Client: The target is the putative pre-16S rRNA nuclease from Bacillota.

Target sequence: MRLMGIDFGDARVGIALSDPLGIMAQGYETLDNDGTDSLFYKIQSIIKEKEVTTIVIGLPKNMDNSEGFRADATKEFAQKLKSFTDAKIEFCDERLTTVSAHGMLSEMNVRGKKRKGAVDTLSAALILETYMRKNGF

Starting binder: SKKKRRKLIKALRKFNLRFQIFYIFFEDIIEKKGDKKAQKKLKKIKKKFEKLMDKLAEEAAKV

This is the structural model for those sequences.
């Protein structure tokens, strides 16, 4: 069984997968979000192929710990995803990962156009790693 | 021991994350040069690395 990390966005969705033992997180793929069910069928396909049992979705919060429009959109995404899979859906506070992802990419001087796709998959991996670390993996 | 296993897993997670960032940097350089053959080779190397990391995770879990 594997865990999946998701960095949900309006235009793109970052996907990460764990190893079968749930120890490490690897950036896996960036999916386009065209506002249709195509996104959900693609996620469903990955869940089935990789035997994913738990999905961890990053939940954006404001710095004052409040939730805004992005958090609402993320929760709506998660609710719809429930109709496409029986996998357990969990949330992870993105604030714990956002600084690390951008900091690490800047440390290696990864900039420019390639950075957007890399940020999506790396952010999903950091969301998943944070969840696994916090939950006794 | 349980304590040694936790230290090993923590180190493995850090190493794995650093590799992913290095790979993104390496891939970016190759893509900017437009070298399609090198891009293909780098993707194959990444797949091999991931399989080795899976094996390391298995061994770390046995500690």
């Amino acid at each position: 069984m594997r865990l999946m990390g998701i960095d949900f966005g309006d235009a793109r969705v970052g996907i990460a997968l764990s190893d079968p033992l749930g120890i490490m997180a690897q950036g896996y793929e960036t999916l386009d979000n065209d506002g249709t069910d195509s996104l959900f069928y693609k996620i469903q396909s990955i869940i089935k192929e990789k035997e994913v049992t738990t999905i961890v979705i990053g939940l954006p919060k404001n710095m004052d710990n409040s939730e805004g429009f992005r958090a609402d959109a993320t929760k709506e995404f998660a609710q719809k995803l429930k109709s496409f899979t029986d996998a357990k859906i969990e949330f992870c506070d993105e604030r714990l990962t956002t600084v690390s992802a951008h900091g690490m990419l800047s440390e290696m001087n990864v900039r420019g156009k390639k950075r957007k796709g890399a940020v999506d998959t790396l952010s999903a991996a950091l969301i998943l790693e944070t969840y696994m670390r916090k939950n006794g993996f | 021991s349980k304590k040694k296993r936790r230290k090993l897993i923590k180190a493995l997670r850090k190493f794995n994350l650093r590799f992913q960032i290095f790979y993104i940097f390496f891939e970016d350089i190759i893509e900017k040069k437009g070298d399609k053959k090198a891009q293909k080779k780098l993707k194959k190397i990444k797949k091999k690395f991931e399989k080795l990391m899976d094996k390391l995770a298995e061994e770390a879990a046995k500690v």

Consultant: Every structure and outcome here is a computed prediction, with nothing measured in a lab.

Client: What does R13E+E50R do? Binder R13, on helix 1, hydrogen-bonds to the backbone of target I23 and F137, while E50, on helix 2, grazes target Q26.

Consultant: The variant is predicted to bind worse, so the starting binder remains the incumbent. It cannot be placed reliably on the target, and either charge reversal could be responsible.

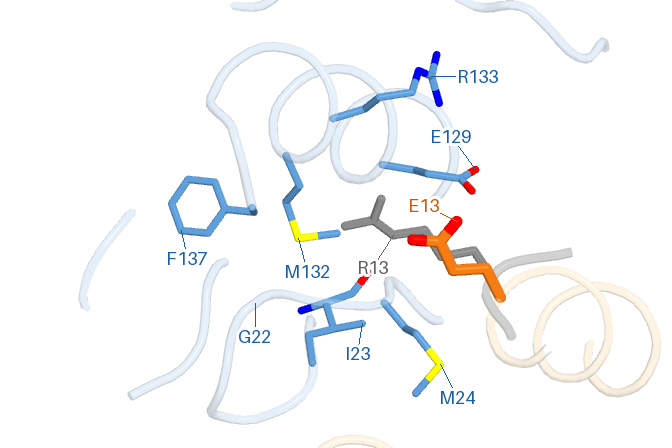
R13E near target I23 and F137, with the old side chain gray, the new one orange and target residues blue. Each close-up shows one of several predicted models, with close polar atoms joined by dashes; the text goes by what most predictions agree on, which may be fewer bonds.

Client: And L12I+A57F? L12 on helix 1 rests against target M24, and A57 on helix 2 against target I23.

Consultant: The modelled interface deteriorates sharply, leaving no dependable pose. Branching close to the helix backbone or a bulky ring might spoil the fit.

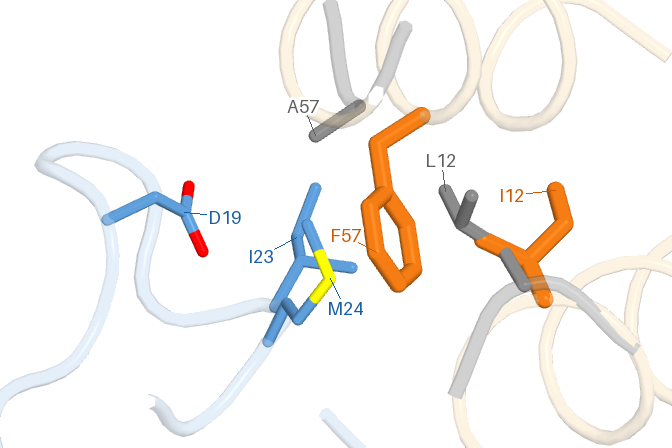
L12I+A57F with target D19, I23 and M24.

Client: What about L12H alone, at that contact with target M24?

Consultant: Predicted binding is far worse, and the placement is uncertain. Polar histidine may be a poor substitute in leucine's hydrophobic packing, whether against the target or within the binder.

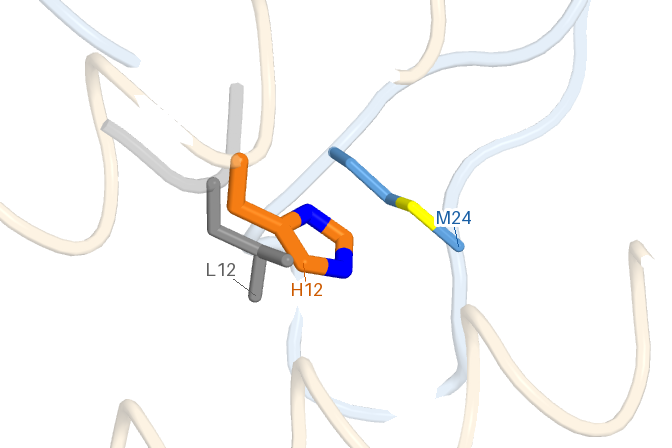
L12H beside target M24.

Client: How does R13K fare, replacing the arginine that bonds to target I23 and F137?

Consultant: The predicted effect is negative, again without a trustworthy pose. Lysine keeps the charge, so arginine's broader array of hydrogen-bond donors probably matters.

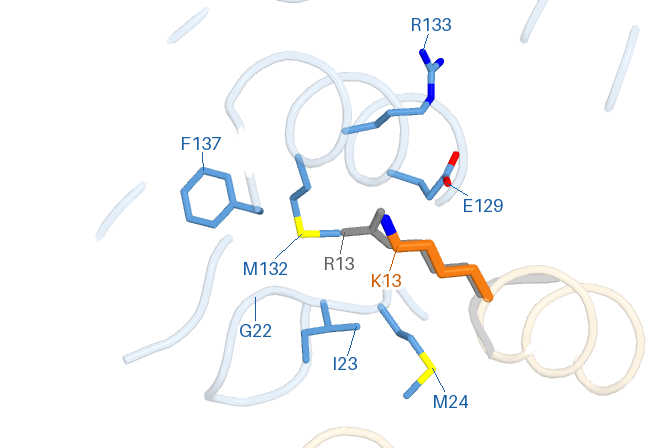
R13K near target I23 and F137.

Client: What about L17K+E50R? Binder L17, on helix 1, touches target L126, and E50 skims target Q26.

Consultant: The modelled interface improves, and this becomes the incumbent. K17 lies against target M104 and forms a salt bridge with E129, despite target R133 nearby. R50 contacts target Q26 and Y28, and binder D54 gains a salt bridge with target R2. Better charge pairing plausibly helps, though neither change is isolated.

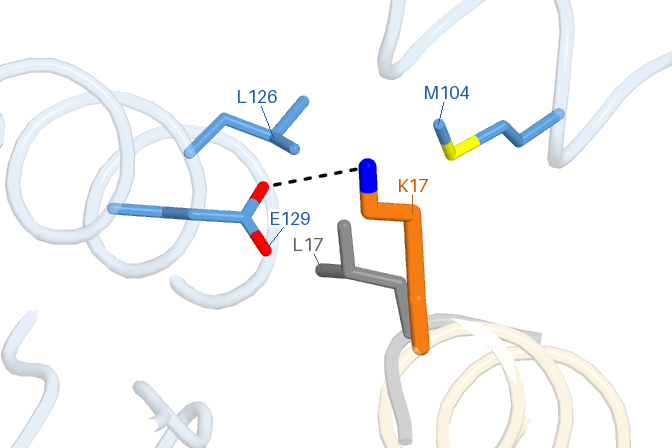
L17K among target M104, L126 and E129.

Client: And D28F+A57I? D28 on helix 1 touches target K114, and A57 now meets target D19.

Consultant: By the model, this is far less likely to bind. F28 contacts target V110 and K114, I57 meets target L21, I23 and M24, and binder L12 leaves M24. Extra bulk may shift helix 2, or removing an acid beside K114 may hurt.

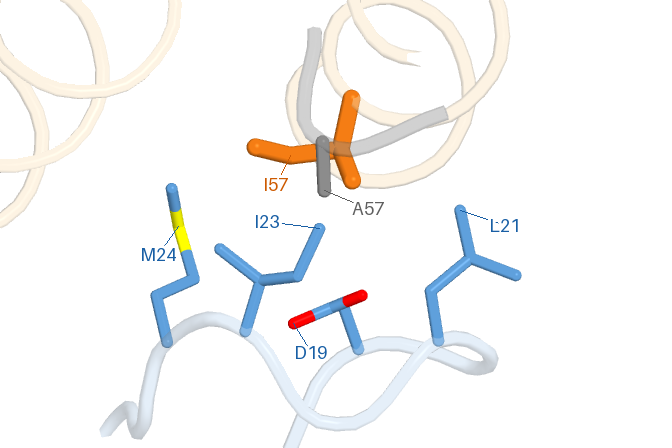
A57I with target D19, L21, I23 and M24.

Client: What does M53A do? That helix 2 methionine leans on target M24.

Consultant: It is predicted to bind better and is carried forward. A53 still touches target M24, although binder L12 loses that contact. A smaller side chain probably lets helix 2 settle more comfortably against this loop.

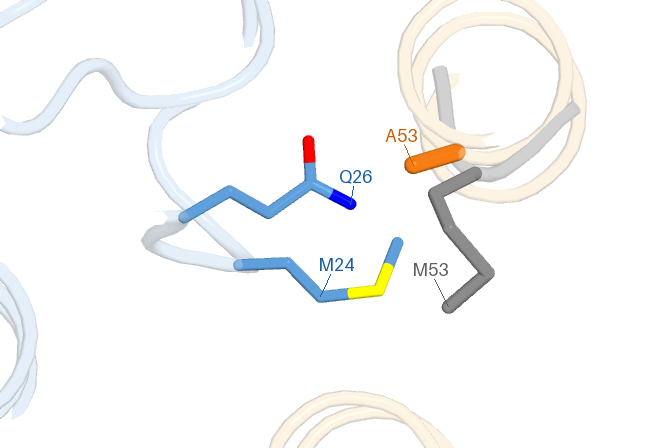
M53A beside target M24 and Q26.

Client: How about Q20N+I21F, on helix 1? Q20 touches target Q26 and bonds to the backbone of A25 and G27; I21 contacts target M104 and M108.

Consultant: The modelled interface deteriorates. F21 additionally reaches target L122, but N20 lacks the bond to G27. Asparagine may be too short to span this strand.

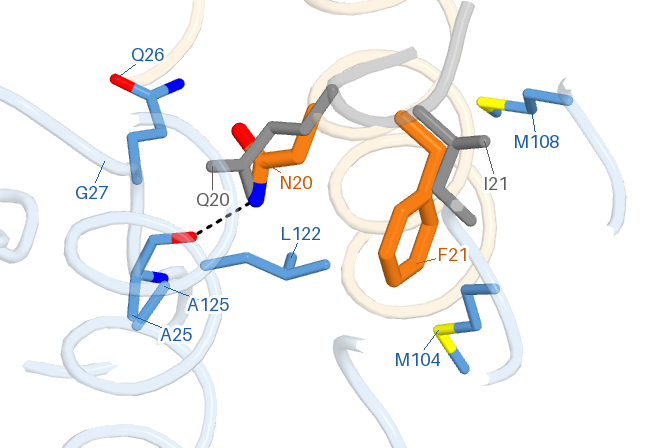
Q20N+I21F with target A25, G27, M104, M108 and L122.

Client: And F25E, where the helix 1 ring rests on target M108?

Consultant: Predicted binding is about the same, so the incumbent stays. E25 still touches M108, and binder L12 regains target M24. The ring appears dispensable.

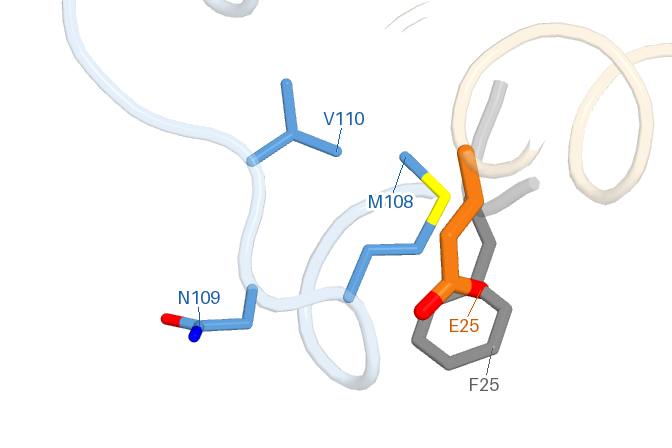
F25E near target M108, N109 and V110.

Client: What about I21F+I24A? I21 touches target M104 and M108, while I24, a turn along, contacts target L105, V110, A118 and L122.

Consultant: The predicted effect is positive, giving a new incumbent. F21 spans target M104, M108, L122 and L126, while A24 keeps only L122. Binder E27 loses its salt bridge to target K114, and Q20 its bond to target A25. Shrinking residue 24 may let the ring settle into this hydrophobic patch, but the credit belongs to the pair.

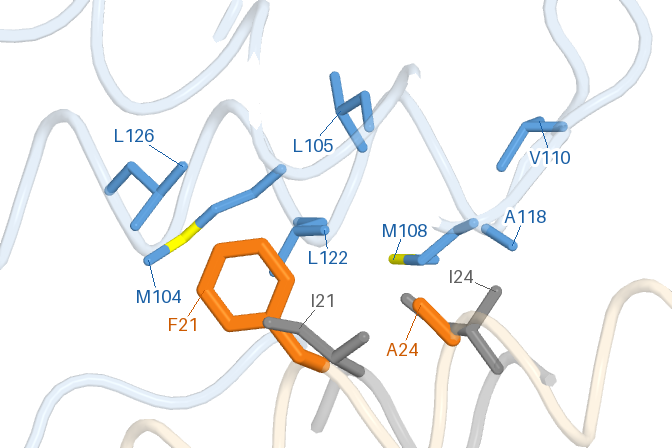
I21F+I24A against target M104, M108, L122 and L126.

Client: And K17F+A53H? K17 touches target M104 and pairs with E129; A53 sits against target M24.

Consultant: This is predicted to bind much worse. F17 adds target A125 and L126 but forfeits the salt bridge, and H53 adds target D19 and Q26. Binder R13 and N16 lose hydrogen bonds to target F137 and Q26, respectively. The new packing seems to come at the expense of useful polar contacts.

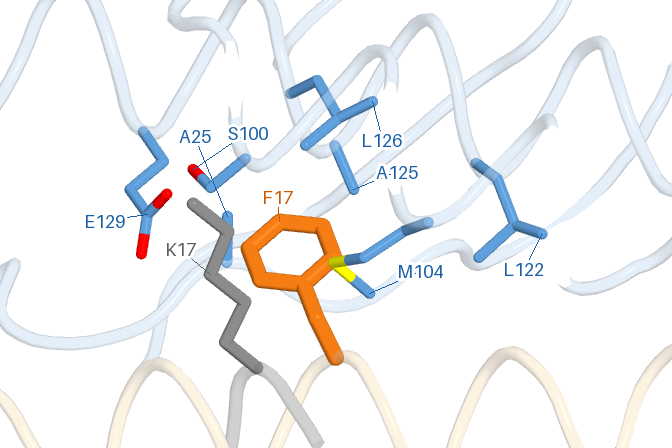
K17F among target M104, A125, L126 and E129.

Client: What happens with K32E+D54S? K32 on helix 1 brushes target R111; D54 on helix 2 pairs with target R2 and touches P20.

Consultant: Binding becomes less likely, by the model. E32 gains a salt bridge to R111, but S54 loses the one to R2, and binder F49 leaves target Q26. The R2 pairing may be the more valuable one.

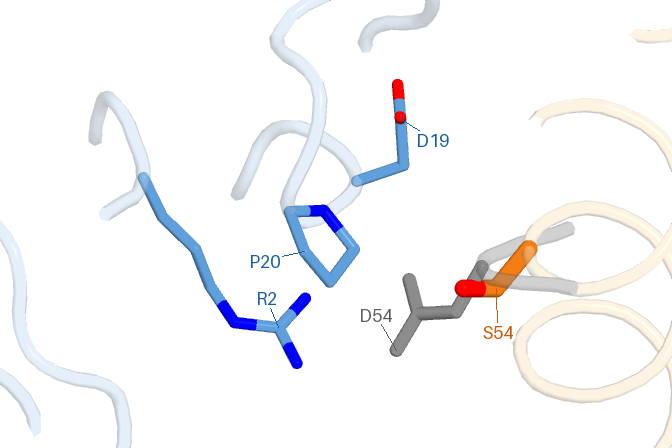
D54S near target R2, D19 and P20.

Client: How about K17L+Q20S? K17 meets target M104 and E129, while Q20 lies on target Q26 and bonds to the G27 backbone.

Consultant: The predicted effect is negative. Binder L17 retains M104 without the salt bridge, and S20 scarcely reaches the target. Either lost polar contact could explain it.

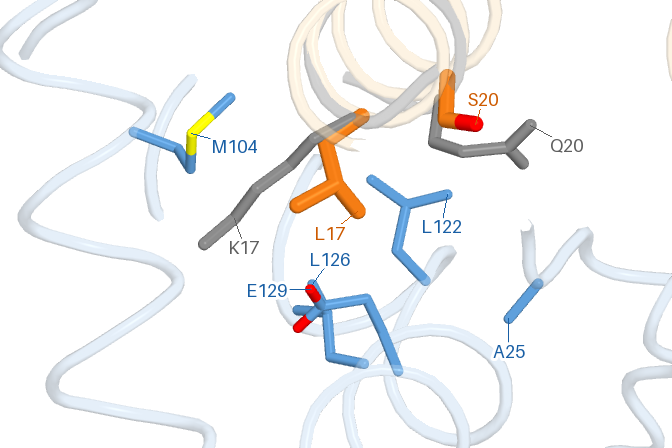
K17L+Q20S near target A25, M104 and E129, with the old binder laid onto the new pose.

Client: And F25I+A53V, whose original residues touch target M108 and M24, respectively?

Consultant: The modelled interface deteriorates. I25 keeps M108 and V53 adds target Q26, but binder N16 loses its bond to Q26. Since position 25 tolerates glutamate, crowding by valine is the likelier cause.

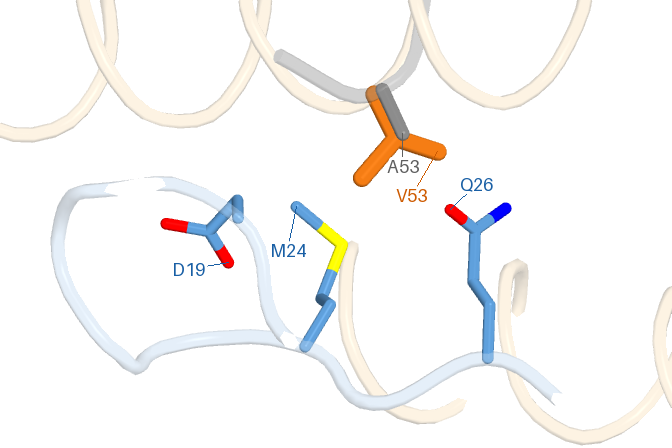
A53V with target D19, M24 and Q26.

Client: What does I9L+E58K do? I9 on helix 1 contacts target I23; E58 on helix 2 just reaches target L21.

Consultant: The prediction hardly moves, and the incumbent stands. L9 keeps the I23 contact and K58 remains peripheral, which probably explains the tolerance.

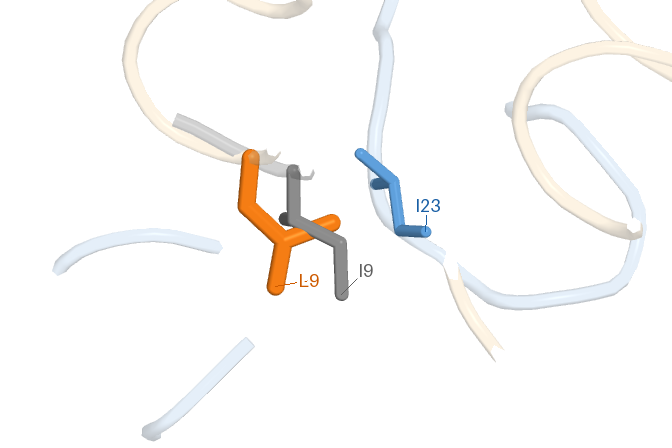
I9L beside target I23.

Client: What about Q20S+K46Y? Q20 touches target Q26 and bonds to the G27 backbone; K46 on helix 2 bonds to the backbone of target Y28.

Consultant: The variant is predicted to bind worse. Y46 bonds to G27 instead, while S20 makes only glancing contact. Both variants containing Q20S decline, suggesting that glutamine's reach matters, though neither isolates it.

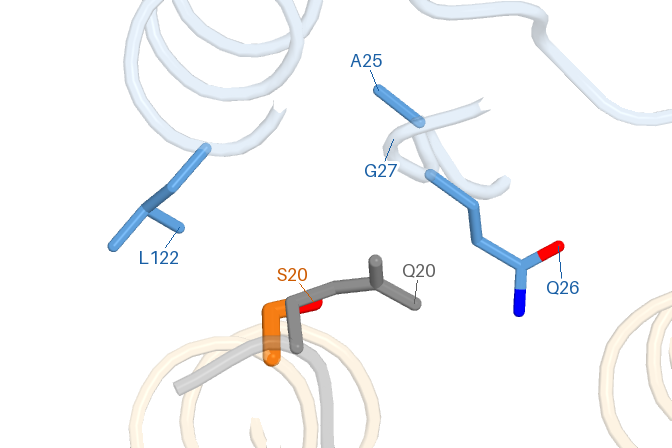
Q20S near target A25, Q26 and G27.

Client: And I9F+D28P? I9 touches target I23, and D28 now only skirts target N109 and V110.

Consultant: The predicted effect is neutral, so neither change is kept. F9 holds I23, P28 meets V110, and binder F21 loses target M108. Proline often disrupts helices, but may cost little at this edge of the interface.

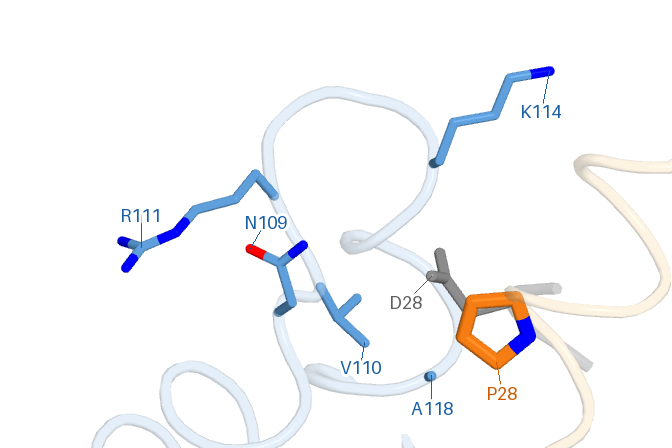
D28P near target N109, V110 and K114.

Client: How does F21M+R50Q fare? F21 covers target M104, M108, L122 and L126. Binder R50 lies on target Q26 and Y28, near the target's own positively charged K50.

Consultant: By the model, it is less likely to bind. M21 loses both leucines, Q50 loses Y28, and binder N16 no longer bonds to Q26. Reduced packing at either position could be responsible.

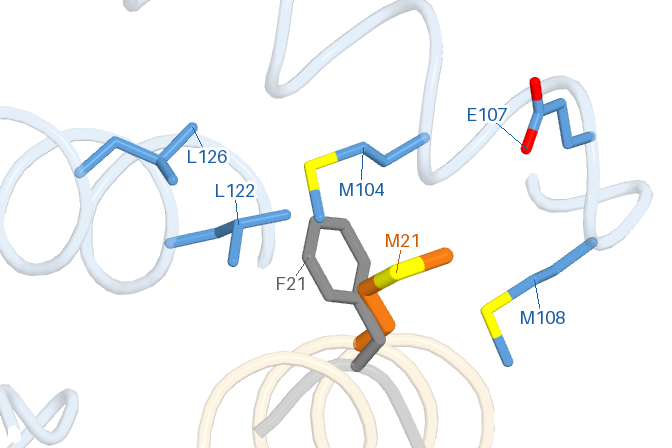
F21M among target M104, M108, L122 and L126.

Client: And R50M+E58A? R50 contacts target Q26 and Y28, and E58 grazes target L21.

Consultant: Predicted binding is essentially unchanged, and the incumbent stays. M50 keeps both contacts and adds target L17, while binder N16 loses its Q26 bond. A long side chain may matter more here than charge.

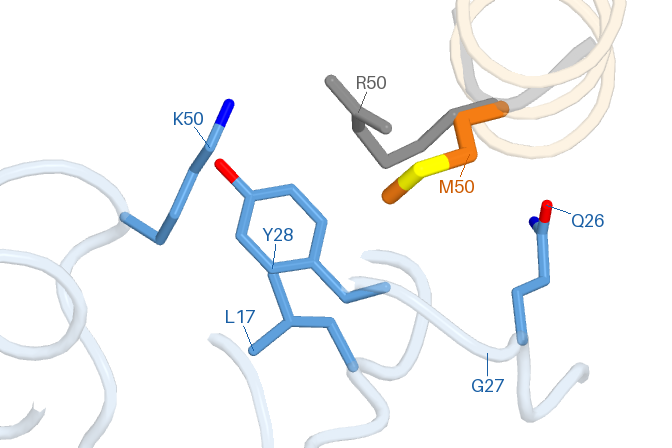
R50M with target L17, Q26, Y28 and K50.

Client: Which design is best overall?

Consultant: The incumbent, carrying L17K+I21F+I24A+E50R+M53A, is predicted to bind far better than the start, with a confidently modelled interface.

Its sequence: SKKKRRKLIKALRKFNKRFQFFYAFFEDIIEKKGDKKAQKKLKKIKKKFRKLADKLAEEAAKV

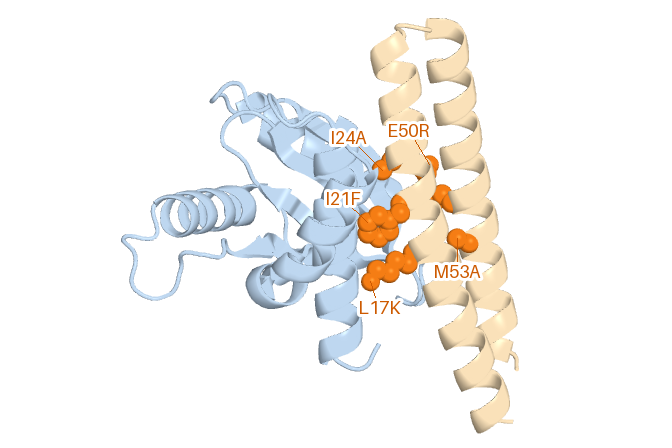
The final complex, with the target pale blue, the binder pale orange and side chains that differ from the start as orange spheres.

Client: What does this target want from a binder?

Consultant: On helix 1, the predictions favor long polar side chains beside a hydrophobic anchor. Arginine at 13 bonds to the backbone of target I23 and F137, asparagine at 16 and glutamine at 20 engage the target's A25 to G27 strand, and lysine at 17 pairs with target E129. Phenylalanine at 21, together with alanine at 24, covers target M104, M108, L122 and L126.

On helix 2, they favor a long side chain at 50 across target Q26 and Y28, aspartate at 54 facing target R2, and alanines at 53 and 57 against the target's D19 to M24 loop. Binder positions 9, 25 and 58 appear more forgiving.

The predictions argue against histidine at 12 and even a conservative lysine at 13. Less certainly, because the evidence comes from paired changes, they discourage shortening residue 20, enlarging the alanines at 53 and 57, or giving up the salt bridges at 17 and 54.